The binder covers a largely helical face of an AlpA-family transcriptional regulator from Desulfovibrionaceae, where leucines, isoleucines and aromatic rings lie among polar side chains. The binder is a nanobody of 119 residues, whose three variable loops are called CDR1 to CDR3. All structures and binding outcomes here are computed, not measured.

Target: MPTKKSNDSSGADLKILHQTLPPIIARKDVQLYLGGLISSGYLANLDSQGRGPKSIKSGRRVAYLRGDLITWLESWLQG

Starting nanobody: QVQLVESGGGLVQAGGTLKLSCAASGSISSFLLMAWYRQAPGKQRELVASIIFNTYIYYADSVKGRFTISKDNAENTLYLRMNSLKPEDTAVYYCKASARYGYGAEVYWGQGTQVTVSS

Here is the predicted structure of the unmutated complex.
Amino acid sequence: MPTKKSNDSSGADLKILHQTLPPIIARKDVQLYLGGLISSGYLANLDSQGRGPKSIKSGRRVAYLRGDLITWLESWLQG
Amino acid sequence: QVQLVESGGGLVQAGGTLKLSCAASGSISSFLLMAWYRQAPGKQRELVASIIFNTYIYYADSVKGRFTISKDNAENTLYLRMNSLKPEDTAVYYCKASARYGYGAEVYWGQGTQVTVSS
């Protein structure tokens, strides 16, 4: 019965990441910060689908501002 | 699909201890997030504690120092050890998990277990 999505404190789930992630995270390094659970290839595929975090691109290099990555994670982890 | 089943709730005197369990029907080692929420009558459901990416642990201020979240990947079970319980901890406690599903995530909730702390 209580299978509904909850919108209470969703951002609080990830609040600790604002204190622990570096200000800019290269896509190649994201896996190190996310427990090995989200690879750079996975993020690249999401980006190609228009479903990834807002990114900073310079040539072939991709990075994320900490705030943009956390904002995306907050939405993405809720399904 | 994952099913989550909470247990370990009950009636306890103020100052007492309870240990809640949340058994998952599949492997939890790759879950993106596991958390305990609680909902008291007439109130919104609130986050109590979480383990994020197997690495980051968060506690709500109201429980910090009294509650401990942990998990056992071999037993596919999330725990909440609750010490120094207070009447305001009375609530239904729910287990939440977020798991990767293709290029998205899927959220699972348990049915809840009642914790009642008498003064």
């Amino acid at each position: 019965m209580p299978t509904k999505k909850s919108n209470d404190s969703s951002g609080a789930d990830l609040k600790i990441l604002h204190q622990t992630l570096p200000p800019i995270i290269a896509r190649k390094d994201v896996q190190l910060y996310l427990g090995g659970l989200i690879s750079s290839g996975y993020l690249a595929n999401l980006d190609s689908q228009g479903r990834g975090p807002k990114s900073i691109k310079s040539g072939r290099r991709v990075a994320y501002l900490r705030g943009d990555l956390i904002t995306w994670l907050e939405s993405w982890l809720q399904g | 699909q994952v099913q989550l089943v909470e247990s370990g709730g009950g009636l306890v005197q103020a100052g007492g201890t309870l240990k809640l369990s949340c058994a998952a029907s599949g492997s939890i080692s790759s879950f993106l997030l596991m958390a305990w929420y609680r909902q008291a009558p007439g109130k919104q459901r609130e986050l109590v504690a979480s383990i994020i990416f197997n690495t980051y642990i968060y506690y709500a201020d109201s429980v910090k120092g009294r509650f401990t979240i942990s998990k056992d990947n071999a037993e596919n079970t999330l725990y909440l050890r609750m010490n120094s319980l207070k009447p305001e901890d009375t609530a239904v406690y729910y287990c939440k998990a977020s798991a990767r599903y293709g290029y998205g995530a899927e959220v699972y909730w348990g049915q809840g277990t009642q914790v009642t702390v008498s003064s």

Numbering is sequential along each chain rather than by an antibody scheme. Mutations are always in the binder, and each trial modifies the incumbent, the best design so far.

## Trial 1: Gly104Asn

Gly104 in CDR3 only grazes the target's Tyr42, Arg51 and Trp76. With Gly104Asn, the binder is predicted to bind more strongly than the starting design, and it becomes the incumbent.

Asn104 hydrogen-bonds to target Arg51, and binder Ala105 now meets target Trp76. The amide gives arginine a partner that glycine lacks, which probably outweighs lost contacts with target Gln49 and Gln78.

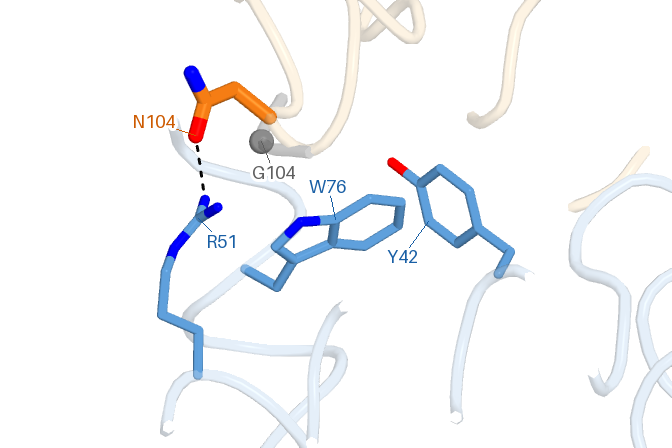
Gly104Asn beside Tyr42, Arg51 and Trp76, with the old side chain gray, the new one orange and target residues blue. Dashes in these pictures mark polar contacts in a single prediction; the text counts only contacts that most of the models share.

## Trial 2: Ile52Val, Ser98Asn, Glu106Arg

Ile52 in CDR2 rests on target Leu14. In CDR3, Ser98 hydrogen-bonds to the backbone of target Leu77, and Glu106 has no steady contact. The model says these mutations likely enhance binding, so all three are carried forward.

Val52 sits against target Ile16 and Leu17, Asn98 keeps the backbone bond while also packing against Leu77, and Arg106 stays free. Better packing is plausible, but no single mutation can be credited.

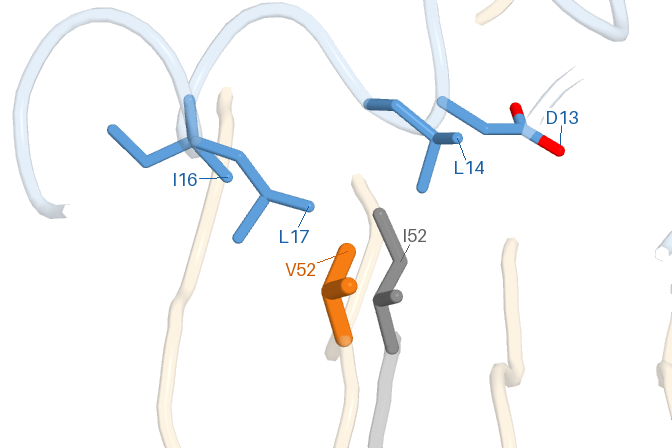
Ile52Val with target Asp13, Leu14, Ile16 and Leu17.

## Trial 3: Thr55Ile, Asn98Ser, Val107Pro

Thr55 in CDR2 brushes target Gly35, while in CDR3 Asn98 holds target Leu77 and Val107 leans on target Gln78. Predicted binding versus the incumbent: weaker.

Ile55 makes only glancing contacts, and Pro107 still meets Gln78. Ser98 loses the hydrogen bond and most of the packing with Leu77, which may contribute to the decline.

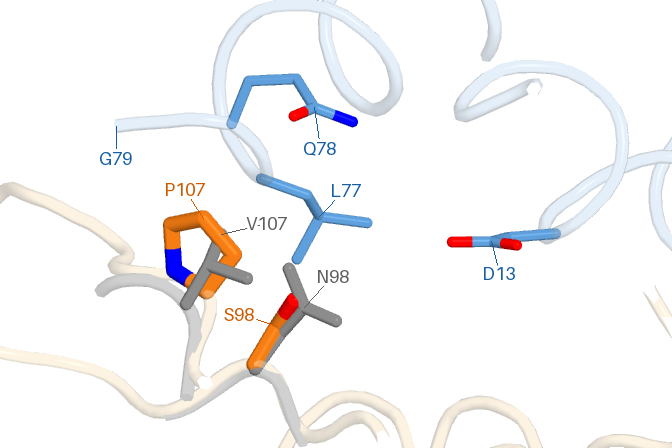
Val107Pro and Asn98Ser near target Asp13, Leu77, Gln78 and Gly79.

## Trial 4: Tyr56Met, Tyr103Ala, Asn104His

Tyr56 in CDR2 lies against target Ile16, Leu17, Thr20 and Tyr33, hydrogen-bonding to the Tyr33 backbone. Tyr103 in CDR3 covers target Tyr42, Asn45 and Leu46 and bonds to Asn45, while Asn104 bonds to target Arg51. This variant is predicted to bind far more weakly than the incumbent.

Met56 retains only Ile16 and Leu17, and Ala103 only a backbone bond to target Trp76. His104 still bonds to Arg51, so the likelier cost is the tyrosines, each offering a broad ring and a hydroxyl.

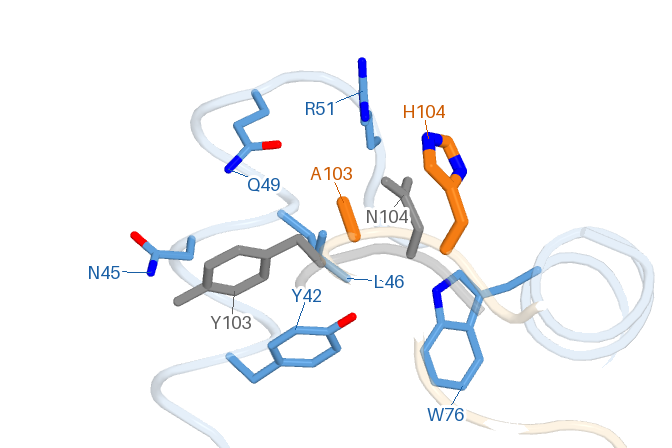
Tyr103Ala and Asn104His among target Tyr42, Asn45, Leu46, Gln49, Arg51 and Trp76.

## Trial 5: Ser29Glu, Leu32Gly, Asn54Phe

Ser29 in CDR1 and Asn54 in CDR2 skim target Leu37, while binder Leu32 in CDR1 nestles among target Leu37, Ile38, Trp76 and Leu77. According to the model, the set likely diminishes binding sharply.

Glu29 finds no partner and Gly32 scarcely reaches Leu37. Phe54 gains packing on target Gly35 and Leu37, apparently too little to make up for an emptied hydrophobic patch.

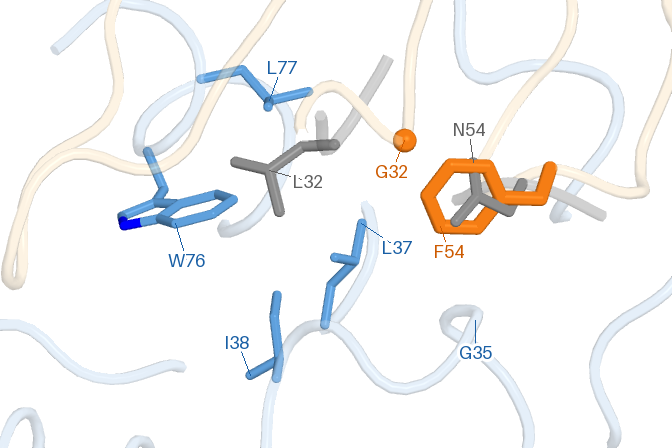
Leu32Gly and Asn54Phe with target Gly35, Leu37, Ile38, Trp76 and Leu77.

## Trial 6: Asn98Ser, Tyr101Glu, Asn104Pro

Within CDR3, Asn98 bonds to target Leu77 and Asn104 to target Arg51, while Tyr101 has no lasting contact. Against the incumbent, the prediction is much weaker binding.

Both bonds disappear, and Glu101 remains unpaired. Pro104 and binder Tyr103 pack on target Trp76, and the backbone of binder Gly102 switches from target Tyr42 to Trp76. Proline's rigidity may reshape the loop, though it is not tested alone here.

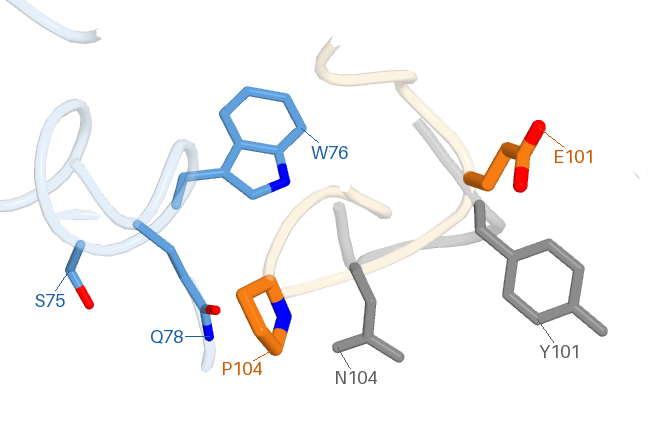
Asn104Pro and Tyr101Glu near target Ser75, Trp76 and Gln78, with the old binder laid onto the new pose.

## Trial 7: Val107Pro

Val107, late in CDR3, rests against target Gln78. With proline there, the binder is expected to bind far more weakly than the incumbent.

Pro107 hardly reaches Gln78, the pose shifts, and binder Asn98 and Arg100 lose their bonds to the target backbone. Proline may distort the loop's base, although the contacts do not fully explain why it costs less in trial 3's combination.

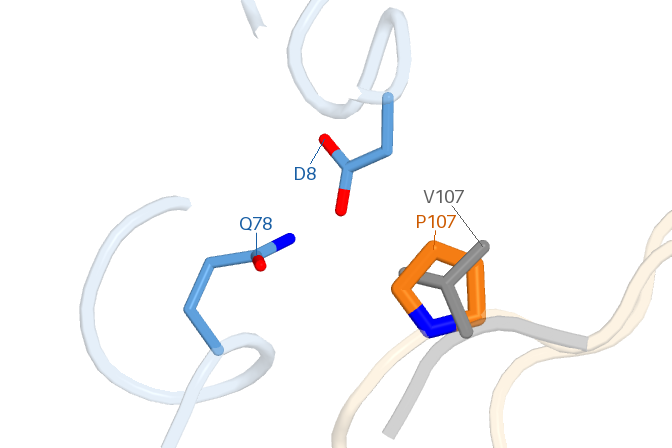
Val107Pro near target Asp8 and Gln78, with the old binder laid onto the new pose.

## Trial 8: Asn98Gln

Asn98 both packs against target Leu77 and bonds to its backbone. The model indicates that Asn98Gln likely diminishes binding by a wide margin.

Gln98 keeps the bond but loses the packing. The pose shifts, taking binder Val52 off target Ile16 and Leu17. The longer side chain seems to preserve the bond only by displacing the binder.

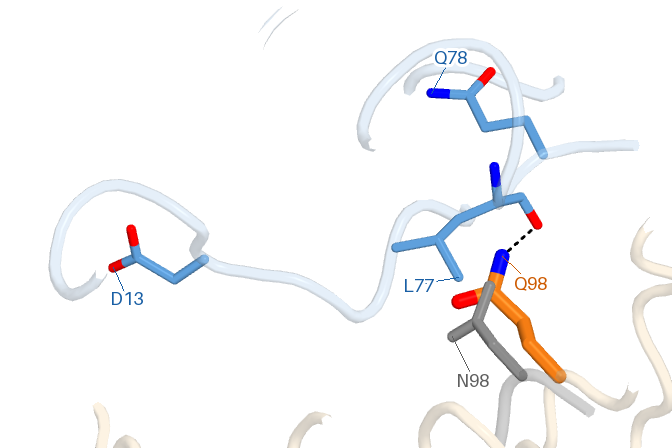
Asn98Gln with target Asp13, Leu77 and Gln78.

## Trial 9: Leu32Ala, Asn104Ser, Val107Ala

Binder Leu32 fills the patch around target Leu37 and Trp76, Asn104 bonds to target Arg51, and Val107 meets target Gln78. Computed binding versus the incumbent: far weaker.

Ala32 only grazes its patch, while Ser104 and Ala107 lose steady contact. All three appear too short, and a new bond from binder Tyr58 to target Lys15 does not compensate.

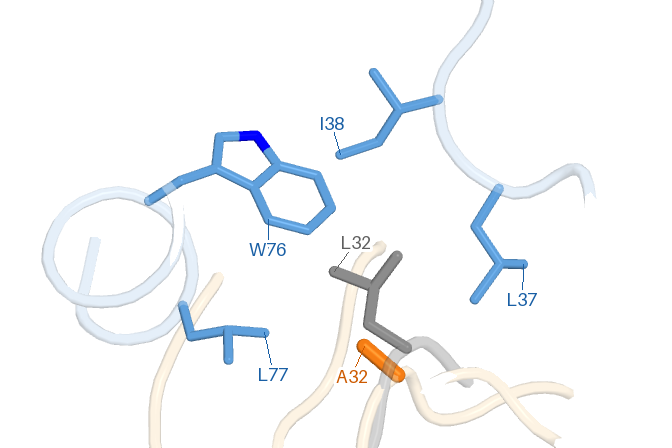
Leu32Ala with target Leu37, Ile38, Trp76 and Leu77.

## Trial 10: Ser30Glu

Ser30 in CDR1 lightly touches target Leu37. The glutamate variant is predicted to bind about as strongly as the incumbent and is not kept.

Glu30 touches Leu37 just as lightly, suggesting a peripheral position where the charge can stay in water.

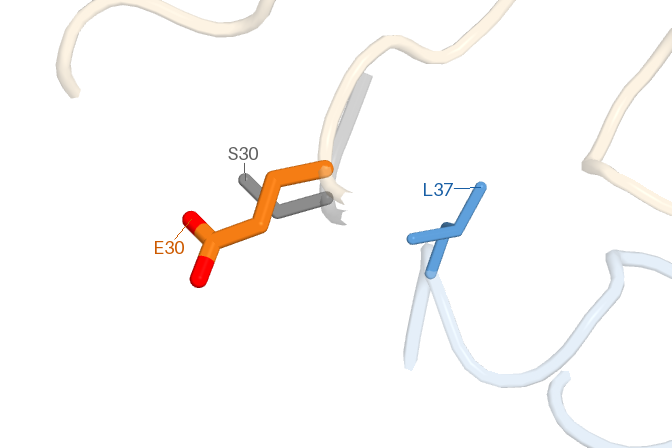
Ser30Glu beside target Leu37.

## Trial 11: Phe53Leu

Phe53 in CDR2 sits in a pocket of target Leu17, Leu34, Leu37, Ile38 and Leu73. In the model, Phe53Leu likely reduces binding greatly.

Leu53 keeps Leu17, Leu34 and Leu37 but misses Ile38 and Leu73. Hydrophobicity alone seems insufficient, as filling this pocket appears to take the ring's reach.

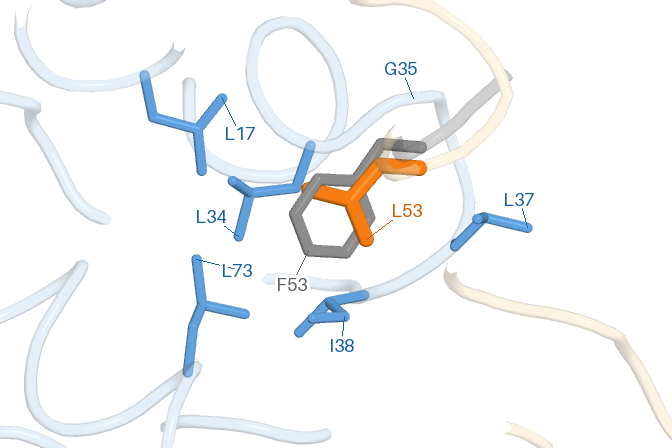
Phe53Leu among target Leu17, Leu34, Gly35, Leu37, Ile38 and Leu73.

## Trial 12: Leu33Ser, Tyr103Gly, Ala105Pro

Binder Leu33 in CDR1 contacts target Asp13 and Leu14. In CDR3, Tyr103 covers target Tyr42, Asn45 and Leu46, and Ala105 meets target Trp76 and Leu77. Predicted binding relative to the incumbent: much weaker.

None of the new residues holds a steady contact, and the pose moves. Losing packing in two loops at once probably unseats the binder.

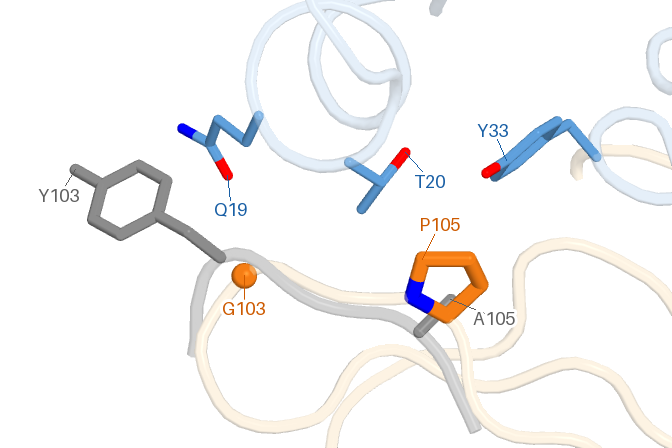
Tyr103Gly and Ala105Pro with target Gln19, Thr20 and Tyr33, the old binder laid onto the new pose.

## Trial 13: Lys96His

Lys96, at the base of CDR3, forms a salt bridge with target Asp13 in the incumbent. The histidine variant is predicted to bind far more weakly.

The model cannot place it reliably, so its contacts are unknown. Histidine is shorter and mostly uncharged, and presumably cannot sustain the bridge.

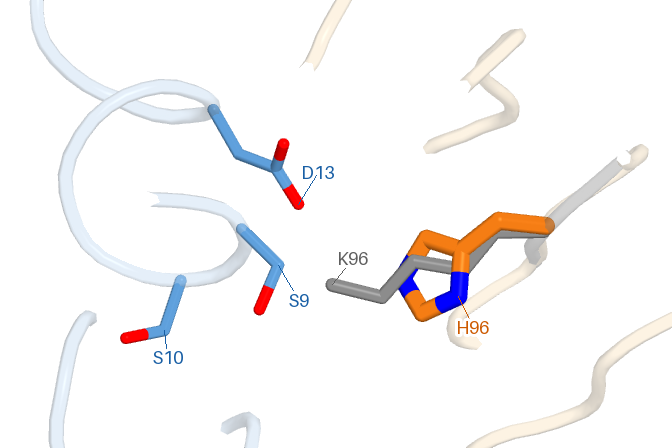
Lys96His near target Ser9, Ser10 and Asp13, with the variant laid onto the earlier design's pose.

## Trial 14: Ser29Tyr, Phe31Trp, Ala105Gln

Ser29 and Phe31 in CDR1 brush target Leu37, and Ala105 lies against target Trp76 and Leu77. From what the model says, these mutations likely weaken binding.

The new rings gain no packing, while Gln105 bonds to the Trp76 backbone and meets target Leu77 and Gly79. Binder Leu33 and framework Tyr37 lose target Asp13 in favor of neighboring residues, a slippage that may offset the new bond.

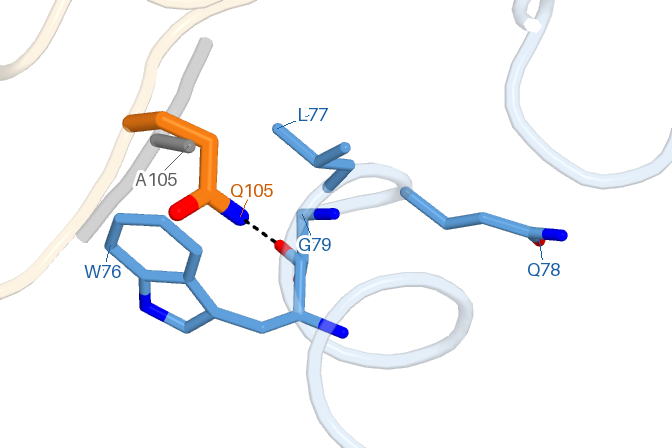
Ala105Gln with target Trp76, Leu77, Gln78 and Gly79.

## Trial 15: Met34Leu

Binder Met34 in CDR1 has no steady target contact. Met34Leu versus the incumbent: roughly equivalent in predicted binding, so it is not adopted.

The leucine also stays clear of the target, consistent with a conservative swap away from the interface.

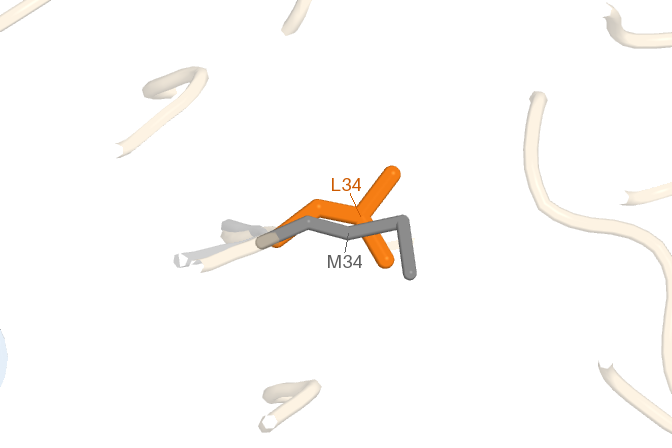
Met34Leu, with no target residue close enough to be drawn.

## Trial 16: Lys96Leu

Lys96 pairs its positive charge with target Asp13. With leucine there, the binder is expected to bind much more weakly than the incumbent.

Again no trustworthy pose emerges. Together with the histidine result, this suggests that Asp13 needs a long, positively charged partner.

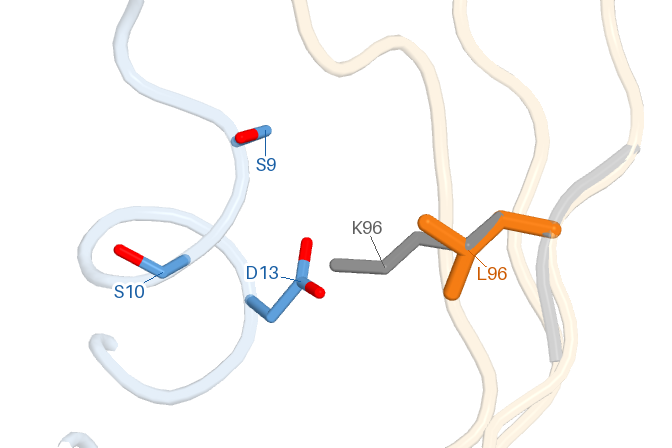
Lys96Leu near target Ser9, Ser10 and Asp13, with the variant laid onto the earlier design's pose.

## Trial 17: Phe31Ser, Arg100Thr, Val107Ile

Phe31 grazes target Leu37, and Val107 meets target Gln78. Arg100 in CDR3 bonds to the Leu37 backbone and lies along target Tyr42 and Trp76. The model suggests that the trio likely diminishes binding.

Ser31 still grazes Leu37 and Ile107 adds target Leu77, but Thr100 keeps only Trp76. Losing arginine's reach is a plausible cause, though it is not isolated.

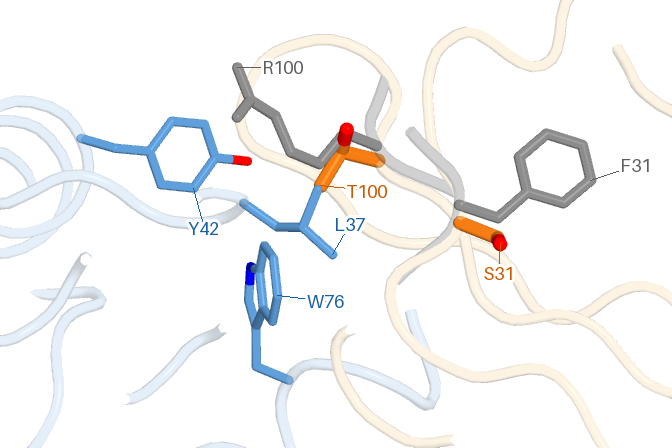
Arg100Thr and Phe31Ser with target Leu37, Tyr42 and Trp76.

## Trial 18: Ser50Asp, Asn54Phe, Tyr56Ser

In CDR2, Ser50 skims target Asp13, Asn54 skims target Leu37, and Tyr56 spans target Ile16, Leu17, Thr20 and Tyr33. Predicted binding versus the incumbent: far weaker.

The binder's placement is too uncertain to read contacts. Asp50 could repel Asp13, and Ser56 lacks the ring, but the individual effects cannot be separated.

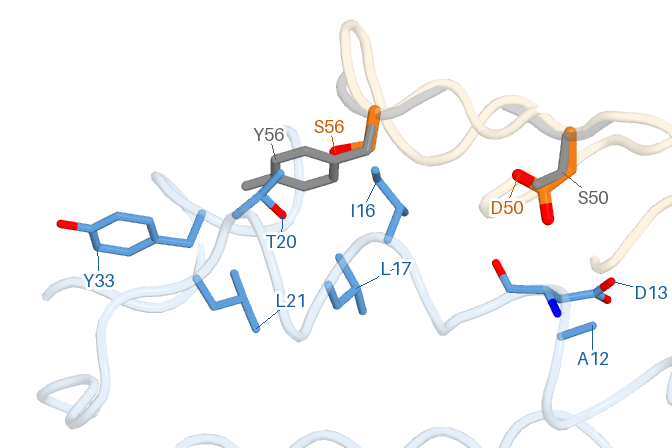
Tyr56Ser and Ser50Asp near target Asp13, Ile16, Leu17, Thr20 and Tyr33, with the variant laid onto the earlier design's pose.

## Trial 19: Met34Leu, Thr55Ile, Ala99Val

Binder Met34 and CDR3's Ala99 have no steady target contact, while Thr55 brushes target Gly35. This variant is predicted to bind more strongly than the incumbent and replaces it.

Ile55 packs on Gly35, whose lack of a side chain leaves room for a hydrophobic neighbor. Binder Leu34 and Val99 remain out of contact. Met34Leu is neutral alone, and Ile55 only grazes the target in trial 3, so the gain may depend on the combination.

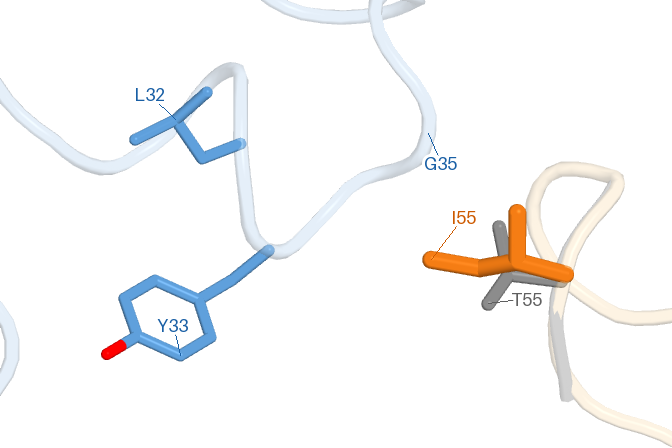
Thr55Ile beside target Leu32, Tyr33 and Gly35.

## What the predictions favor

The best design, from trial 19, carries Met34Leu, Ile52Val, Thr55Ile, Ser98Asn, Ala99Val, Gly104Asn and Glu106Arg. Its modelled interface is confident, and its predicted binding is far stronger than the starting design's.

Final nanobody: QVQLVESGGGLVQAGGTLKLSCAASGSISSFLLLAWYRQAPGKQRELVASIVFNIYIYYADSVKGRFTISKDNAENTLYLRMNSLKPEDTAVYYCKANVRYGYNARVYWGQGTQVTVSS

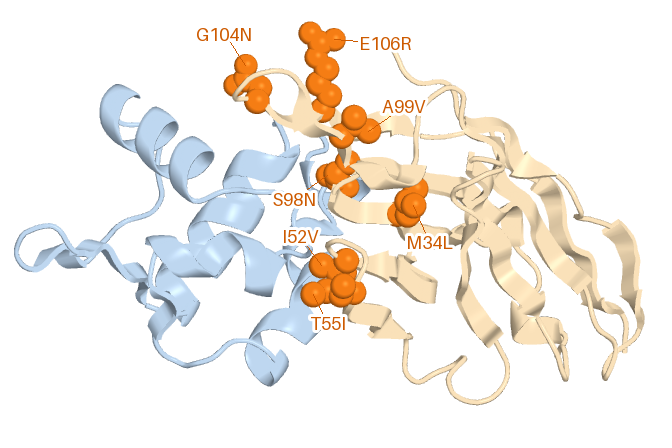
The final complex, with the target pale blue, the binder pale orange and side chains that differ from the start as orange spheres.

Single mutations give the clearest guidance. The predictions favor Phe53 to fill the target's hydrophobic pocket down to Ile38 and Leu73, and positively charged Lys96 opposite target Asp13. They favor short amides at binder positions 98 and 104, facing the target's Leu77 backbone and Arg51 respectively.

Combined mutations suggest, less firmly, keeping binder Leu32 on the patch around target Leu37 and Trp76, Tyr56 against target Ile16 and Tyr33, Arg100 reaching the Leu37 backbone, and Tyr103 over target Tyr42, Asn45 and Leu46. Branched hydrophobic residues appear to suit binder positions 52, 55 and 107, while positions 30 and 34 tolerate the swaps tried.

The predictions disfavor shrinking the large hydrophobic and aromatic contacts, removing the charge at 96, lengthening the amide at 98, and placing proline in CDR3, most clearly at 107.